# Shaping a minibinder for a putative Rpb8-PA

The target is a putative Rpb8-PA from Monocercomonoides exilis, possibly just one domain of it, and the starting design is a 63-residue minibinder. Every structure and every effect on binding described here comes from computation, not experiment.

Target sequence: MSTRAIISDIFLVTAVDSEGKRFKSVSRIEAKSDSFDFRLRLDYNCDIYNLPLGQSFSLAISPITDETLIPSYDYVMSGTVFKEEFEKPDKLVLYASFGGLLMELVGLAPHLEKIVQDDEIYLLIKKI

Starting design: ELLSVEEGTAPEYELVVPPSDEETTLTTDIIYRDEETGERRRARIVIIIAPDGTVTLQTYLLN

Folding the sequences together gives this model.
């Protein structure tokens, strides 16, 4: 149980830097997931990795105590969930910071309720 | 080791970092696979938030 990803899905990049860029080395993407209908807004370092519009990628979230997935992924960063709130009675919005790189993840409450504020997590990405 | 230094503003960081009279430094390491060589590498991202809201972003390649 503790060695499995909390979240695992395939995402498709639907927008890149749609509100402009604040830093040359950081891109903000928007993406939608295939299986669980997640919506994602994510900052990532675009000097070392590339997620262009239309790219499909696998995304996993695991507890910081579980490093077993790291060898299987191509871009891994760790961070803290700093806020979780309901958007609607059945929809949660989860906010995380990876040392200042931000994530907003929206999904149905049953899929996200296992992750709570102050959790430390890995975010793991691999292109498909 | 130092790849880049950038300055800017990022008001959304107030959601993560409480206001302070001193600089706040945020650091994260990114483990990634270099697409050209296939090797795993580590980068370090350092974000420095000044009291006036100026944000400095530094990227280091560690190996």
């Amino acid at each position: 149980m503790s060695t499995r990803a909390i979240i695992s899905d395939i995402f498709l990049v639907t927008a890149v830097d749609s509100e402009g860029k604040r830093f040359k080395s950081v891109s903000r993407i928007e993406a939608k997931s295939d299986s669980f209908d997640f919506r994602l807004r994510l900052d990532y370092n675009c000097d070392i990795y590339n997620l262009p519009l239309g790219q499909s990628f696998s995304l996993a979230i695991s507890p910081i105590t579980d490093e077993t997935l790291i060898p299987s992924y191509d871009y891994v960063m760790s961070g803290t969930v700093f806020k979780e709130e309901f958007e609607k009675p059945d929809k949660l919005v989860l906010y995380a910071s990876f040392g200042g790189l931000l994530m907003e993840l929206v999904g149905l409450a049953p899929h996200l309720e296992k992750i709570v504020q102050d959790d430390e997590i890995y975010l793991l990405i691999k292109k498909i | 080791e130092l790849l880049s230094v950038e300055e800017g503003t990022a008001p959304e960081y107030e959601l993560v970092v409480p206001p302070s009279d001193e600089e706040t430094t945020l650091t994260t390491d990114i483990i990634y696979r270099d697409e050209e060589t296939g090797e795993r590498r580590r980068a370090r991202i350092v974000i420095i938030i000044a009291p006036d809201g100026t944000v400095t972003l530094q990227t280091y390649l560690l190996n």

The binder's second strand pairs with the target through backbone hydrogen bonds, from binder I31 to target V76 and from binder R33 to target D74. Alongside, binder I30 and Y32 rest against target I48 and Y75. Binder E6, V55 and L57 gather around target F23, while a binder loop carrying E12, Y13 and V16 runs past target R22, L102 and F82.

Each design is made from the best one so far, called the template, and is compared with it.

## Y32->R

Is the Y32->R variant predicted to gain or lose affinity for the target?

It is predicted to lose affinity. Tyrosine at this second-strand position lies against target I48 and Y75. Arginine reaches target I48 and Y49, hydrogen bonding to the backbone of I48, but leaves Y75. Binder T28 also loses its hydrogen bond to target S78, and binder E35 its salt bridge to target K127. A flexible, charged side chain probably suits this nonpolar patch less well than a ring, so Y32 stays.

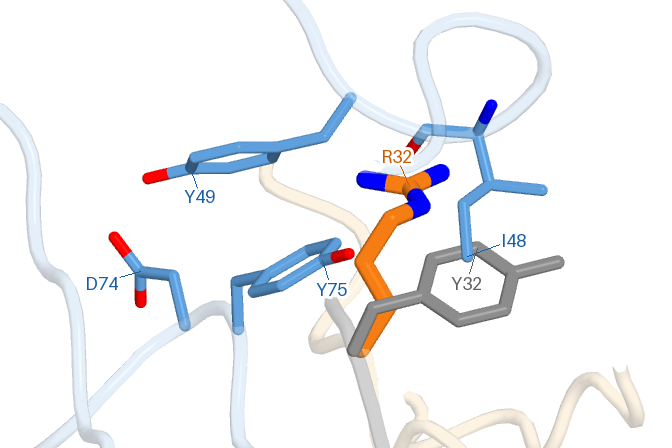
Y32->R near target I48, Y49, D74 and Y75, with the old side chain gray, the new one orange and the target's residues blue. Here and below, any dashes link polar atoms that lie close in one sampled model; the text follows the consensus of the predictions, so the two can differ.

## E12->R

Does E12->R reduce the binder's predicted affinity for the target?

No, predicted affinity seems steady. In the binder's loop, glutamate forms salt bridges with target R22 and R28 and touches L102. Arginine gives these up and sits near the like charge of target R28, but finds a salt bridge with target D43. With both charges on offer nearby, the new pairing may offset the losses. The template keeps E12.

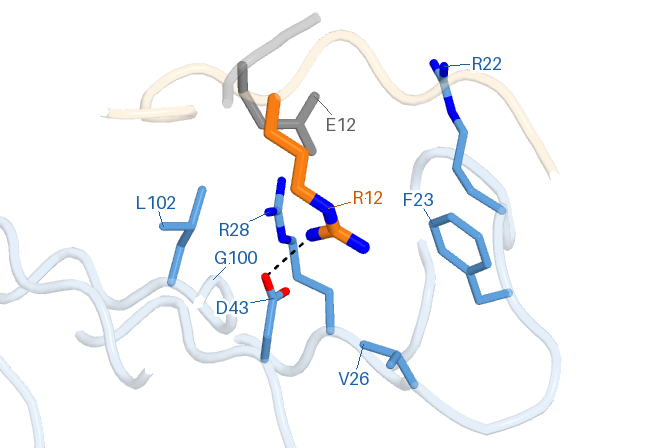
E12->R among target R22, R28, D43 and L102.

## L15->E, T28->V and I47->F

Does the variant with L15->E, T28->V and I47->F retain less computed affinity than the template?

No, it is predicted to hold more. Binder L15 only grazes target F82, whereas glutamate in this loop forms a salt bridge with target K83. In the second strand, valine loses threonine's hydrogen bond to the target's S78 backbone but still covers F98 and G99. In the third, phenylalanine extends the contact from target G100 to L101. Charge pairing and added nonpolar contact could both help, though no single change can be credited. All three enter the template.

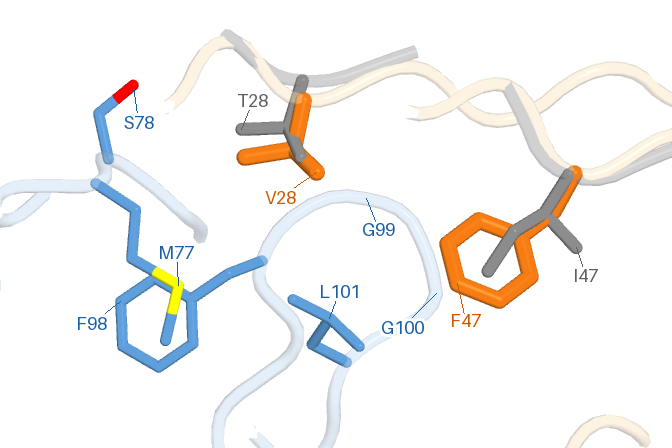
T28->V and I47->F beside target S78, F98, G99, G100 and L101.

## F47->L

If F47->L were made, would modelled binding to the target suffer?

No, modelled binding would actually improve. Phenylalanine lies on target G100 and L101, while leucine turns to target F23. The binder's loop also shifts: P11 settles onto target G100 and L102, and Y13 leaves target G100 for F82. The smaller side chain may give the loop room to sit this way. This design becomes the template.

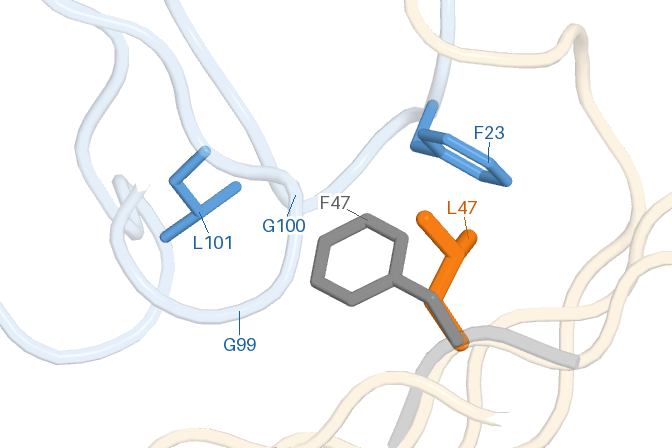
F47->L near target F23, G99, G100 and L101.

## E6->D, E23->P and I45->V

Is the variant with E6->D, E23->P and I45->V predicted to gain or lose affinity?

It is predicted to lose affinity. Aspartate in the first strand keeps glutamate's contacts with target F23, K24 and S25. Binder position 23, in a loop, has no lasting contact either way, and binder position 45 still just brushes target N45. The clearer difference is that binder P11 and Y13 lose their new placement, with Y13 returning to target G100. The changes are dropped.

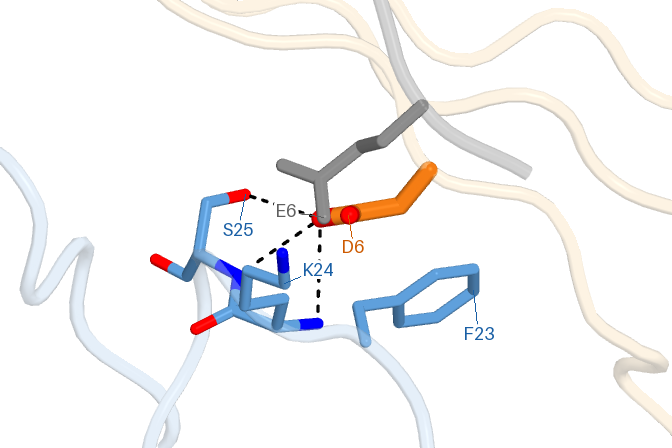
E6->D beside target F23, K24 and S25.

## E6->D

Does E6->D alone reduce the binder's computed affinity?

Yes, computed affinity seems to decrease. Aspartate still lies against target F23 and K24 and hydrogen bonds to K24 and S25, so the local contacts do not explain the loss. A shorter reach might tug on the adjoining binder loop, where P11 and Y13 again slip. E6 stays.

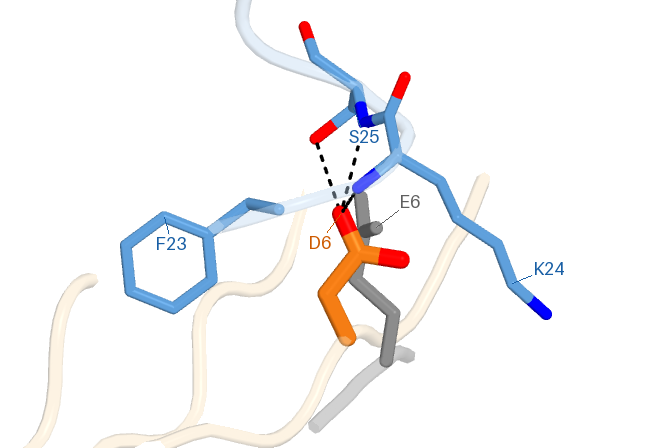
E6->D on its own, with target F23, K24 and S25.

## E6->D, T9->S and L47->F

Is the variant with E6->D, T9->S and L47->F expected to retain less affinity than the template?

Yes, it is expected to retain less. Aspartate keeps the same partners, and serine in the loop skims target R22 but no longer F23. Phenylalanine swings from target F23 back to G100 and L101, and binder P11 and Y13 revert too. Both D6 and F47 have already fared worse in single comparisons, so either could contribute. The template stands.

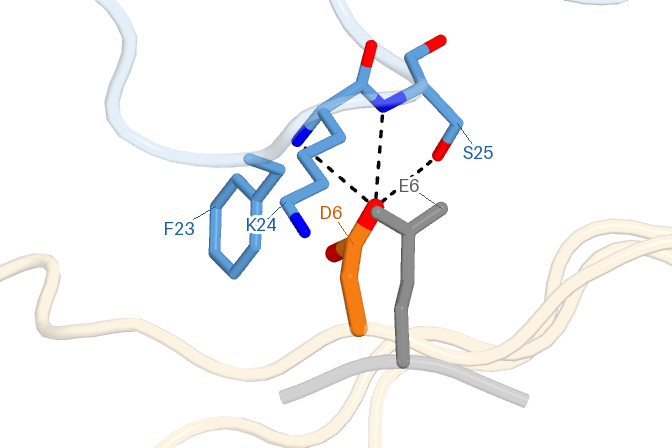
E6->D next to target F23, K24 and S25.

## A50->E

Would predicted binding suffer if A50->E were made?

Yes, it is predicted to suffer. Neither side chain at this third-strand position makes a lasting contact with the target, so direct contacts offer no explanation. Binder P11 and Y13 slip even here, which suggests that their placement is delicate and that its loss need not reveal the cause of a decline. A50 stays.

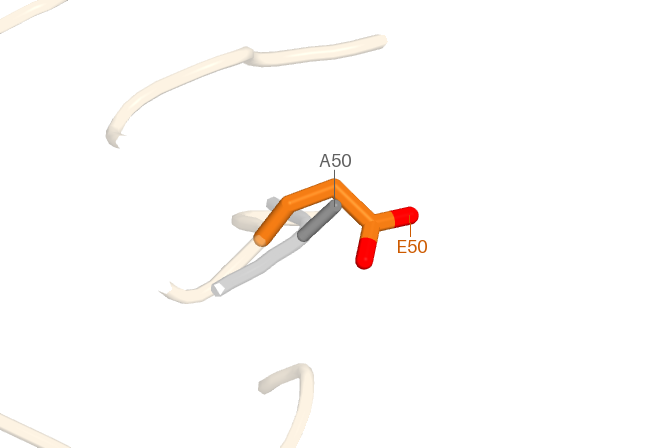
A50->E, with no target residue close enough to be drawn.

## S4->N, E7->T and T27->S

Is the variant with S4->N, E7->T and T27->S expected to gain or lose affinity?

It is expected to lose affinity. In the first strand, asparagine comes just within reach of target S25 and D47, while threonine gives up glutamate's faint contact with target R22. Binder position 27 grazes target G99 before and after. These marginal contacts explain little, and binder P11 and Y13 slip again. None of the changes is kept.

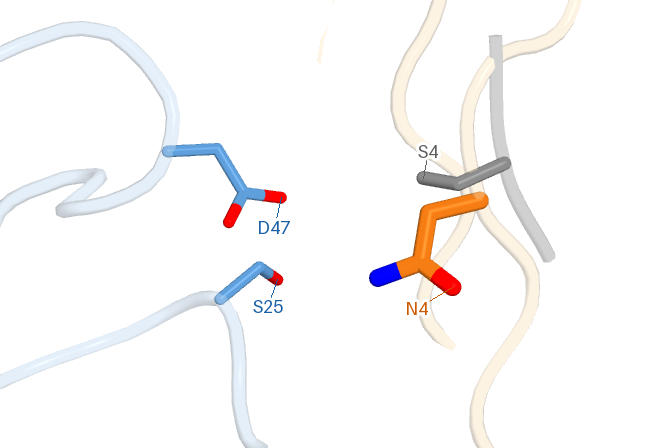
S4->N near target S25 and D47.

## T9->S

Does T9->S by itself reduce modelled affinity for the target?

Yes, modelled affinity seems to fall. Threonine lightly touches target R22 and F23, whereas serine holds no lasting contact. Threonine's branched side chain may also help brace the binder's loop, since without it P11 leaves target G100 and L102. T9 stays.

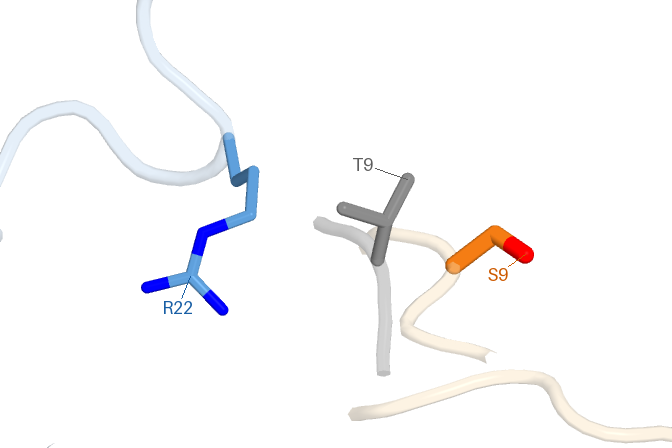
T9->S beside target R22.

## G8->K, I30->V and R40->Y

Does the variant with G8->K, I30->V and R40->Y hold less predicted affinity than the template?

Yes, it is predicted to hold less. Lysine turns glycine's light touch into fuller contact with target R22 and F23, including a hydrogen bond to the R22 backbone. Valine keeps target I48 and Y75 and adds M77. Tyrosine, like arginine, bonds to the target's Y73 backbone, but trades I70 for P71. Despite the additions, binder P11 and Y13 slip. Losing a flexible loop glycine may matter, but the changes cannot be separated, and all are dropped.

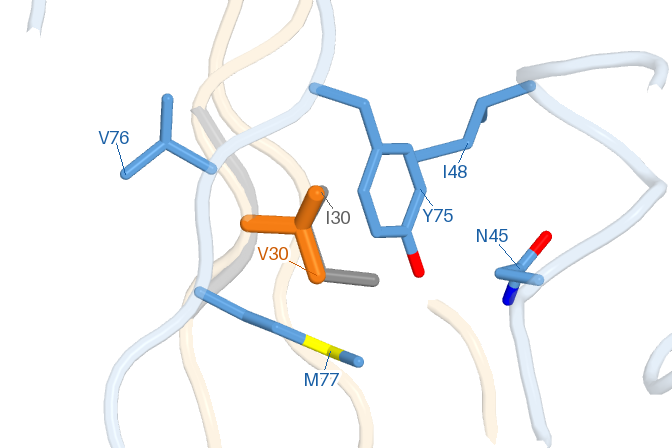
I30->V among target I48, Y75, V76 and M77.

## V55->I

If V55->I were made, would computed binding suffer?

Yes, computed binding would weaken. Both side chains in the fourth strand rest on target F23, so the extra carbon finds no new partner. Binder L47 now touches target G100, which binder P11 leaves. The cluster around target F23 may have little spare room. V55 stays.

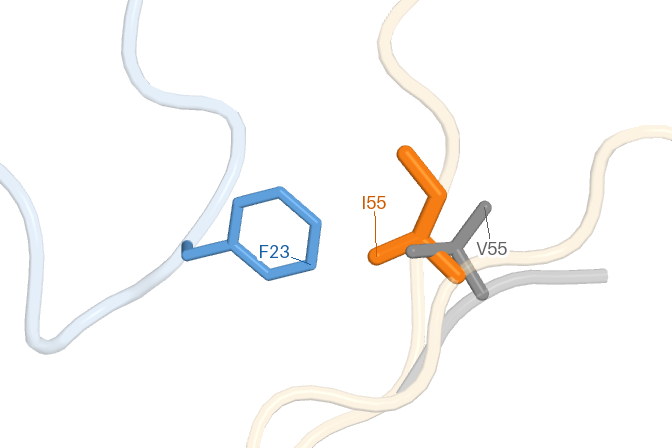
V55->I against target F23.

## E7->T

Is the variant with E7->T alone predicted to gain or lose affinity?

It is predicted to lose affinity. Glutamate brushes target R22 and F23, and threonine only F23. A negative charge near that arginine may help even without a salt bridge, though such faint contacts are thin evidence. Binder P11 and Y13 also slip, and the template keeps E7.

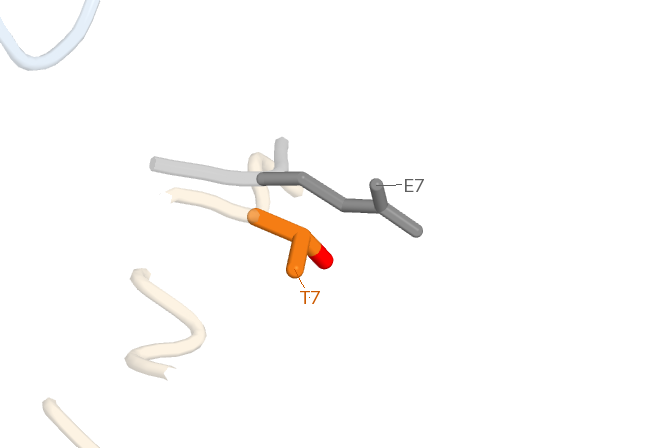
E7->T, with no target residue near enough to be shown.

## G8->W, E12->D and V16->N

Do G8->W, E12->D and V16->N reduce the binder's predicted affinity?

Yes, predicted affinity seems to decrease. Tryptophan adds contact with target R22 and F23. The shorter aspartate keeps the salt bridge to target R22 but loses R28 and L102. Asparagine stays on target F82 and replaces valine's nonpolar contact with target S97 by a hydrogen bond. All three lie in the same binder loop, where P11 and Y13 slip, and any could be responsible. They are dropped.

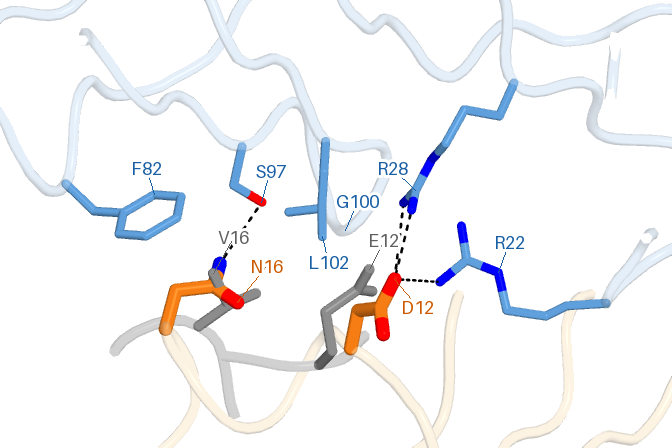
V16->N and E12->D with target R22, R28, F82, S97 and L102.

## I45->V

Is the I45->V variant expected to retain less affinity than the template?

Yes, it is expected to retain less. Either side chain in the third strand only skims target N45, which leaves the result unexplained locally. Binder P11 slips, and binder Y13 leaves target F82 and hydrogen bonds to R22. Trimming the isoleucine might loosen the binder's own packing. I45 stays.

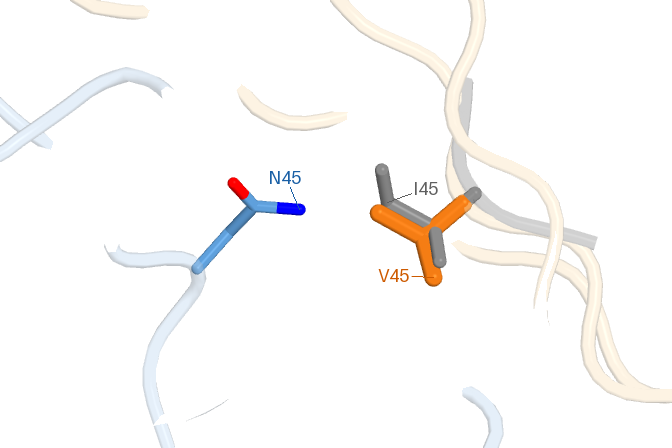
Binder I45->V beside target N45.

## P11->L, E35->K and L57->F

Would modelled binding suffer with P11->L, E35->K and L57->F?

Yes, it would suffer in the prediction. Phenylalanine in the fourth strand adds target V26 and L101 to leucine's contact with F23. However, leucine at binder position 11 loses proline's hold on target G100 and L102, and lysine loses the salt bridge to target K127. Binder Y13 also parts from target F82, Y95 and E104. Removing the rigid proline plausibly unsettles the loop, though that change is not isolated. The template stands.

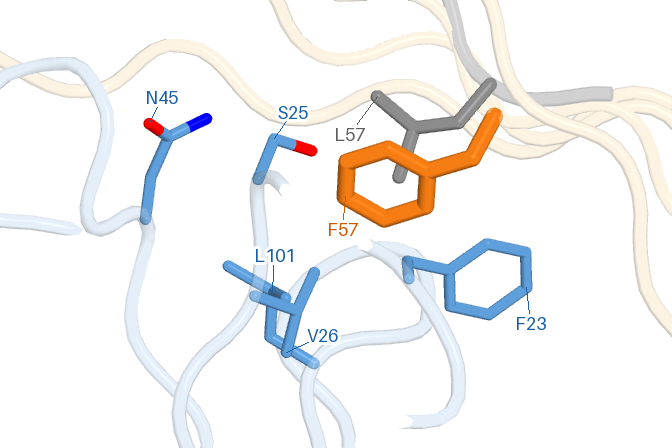
L57->F among target F23, V26 and L101.

## E35->K

Is the variant with only E35->K expected to gain or lose affinity?

Likely neither, as predicted affinity probably holds. Glutamate in this loop pairs with target K127, while lysine makes no lasting contact, and the rest of the interface stays put. The salt bridge seems to add little, perhaps because water competes for both charges. This points to the other changes in the previous design as the source of its decline. The template keeps E35.

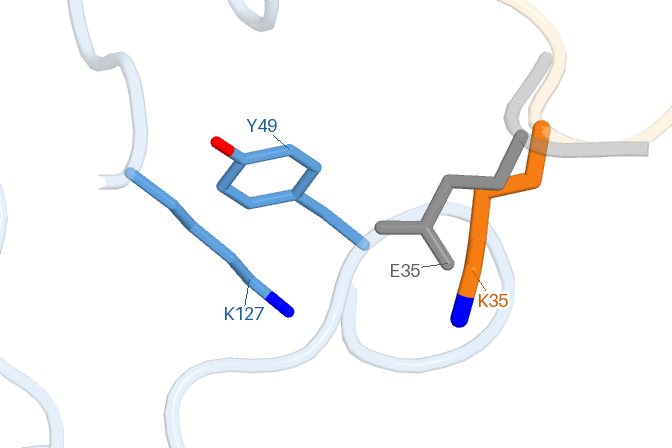
E35->K near target Y49 and K127.

## T9->D, E15->L and I31->L

Do T9->D, E15->L and I31->L reduce computed affinity for the target?

Yes, computed affinity seems to decrease. Aspartate gains a salt bridge and a backbone hydrogen bond with target R22, which threonine only brushes. Leucine at binder position 15 loses the salt bridge to target K83 and most of the contact with F82. Leucine at binder position 31 keeps the backbone pairing with target V76. Binder P11 and Y13 slip as well. The losses may outweigh the new bonds, and the changes are dropped.

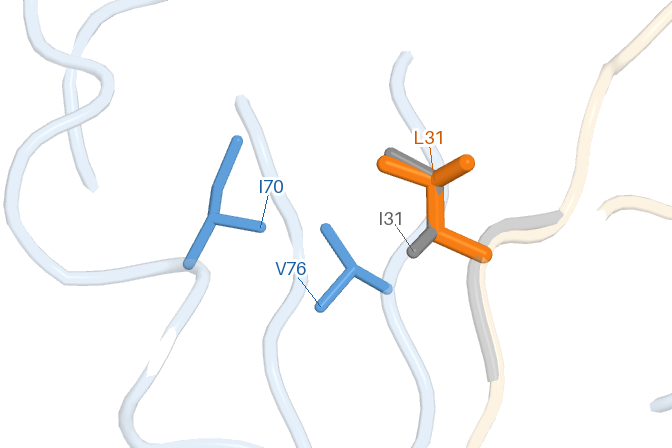
I31->L near target I70 and V76.

## The final design

The best design overall is the template reached with F47->L. It differs from the start by L15->E, T28->V and I47->L, and is predicted to bind far better, with a confidently modelled interface.

Final design: ELLSVEEGTAPEYEEVVPPSDEETTLTVDIIYRDEETGERRRARIVLIIAPDGTVTLQTYLLN

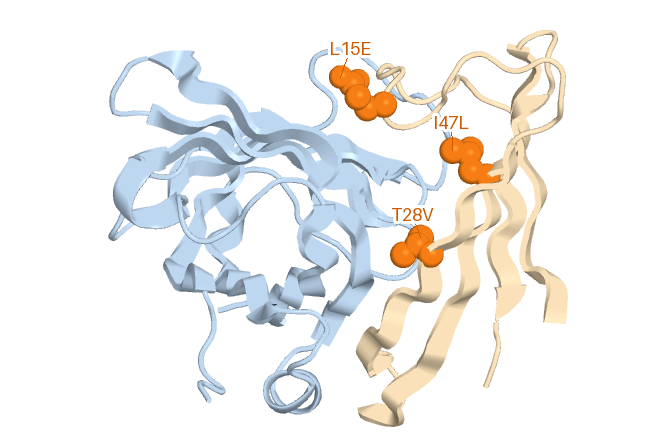
The whole final complex, with the target pale blue, the binder pale orange and the side chains that differ from the start as orange spheres.

## What this target wants from a binder

The predictions favor a strand that pairs with target D74 and V76 through the backbone of binder positions 31 and 33. Nonpolar side chains flank it, with binder V28 on target F98 and G99, and binder I30 and Y32 on target I48. Tyrosine does better than arginine at position 32.

Around target F23, they favor compact aliphatic side chains at binder L47, V55 and L57, along with the full reach of binder E6. Phenylalanine at 47, isoleucine at 55 and aspartate at 6 each fare worse.

In the loop, they favor binder P11 on target G100 and L102, binder Y13 on target F82 and Y95, and binder V16 on target F82 and S97. Binder E15 complements target K83, though its own contribution is never isolated. Charge matters less at binder positions 12 and 35, where reversal leaves predicted affinity about level.

The predictions argue against trimming binder E7, T9 or I45, against glutamate at position 50, and against judging a change by its added contacts alone. Every design made from the final template that falls short of it also loses the placement of P11 and Y13, even when the change lies elsewhere, so that arrangement looks both worth preserving and fragile in the models.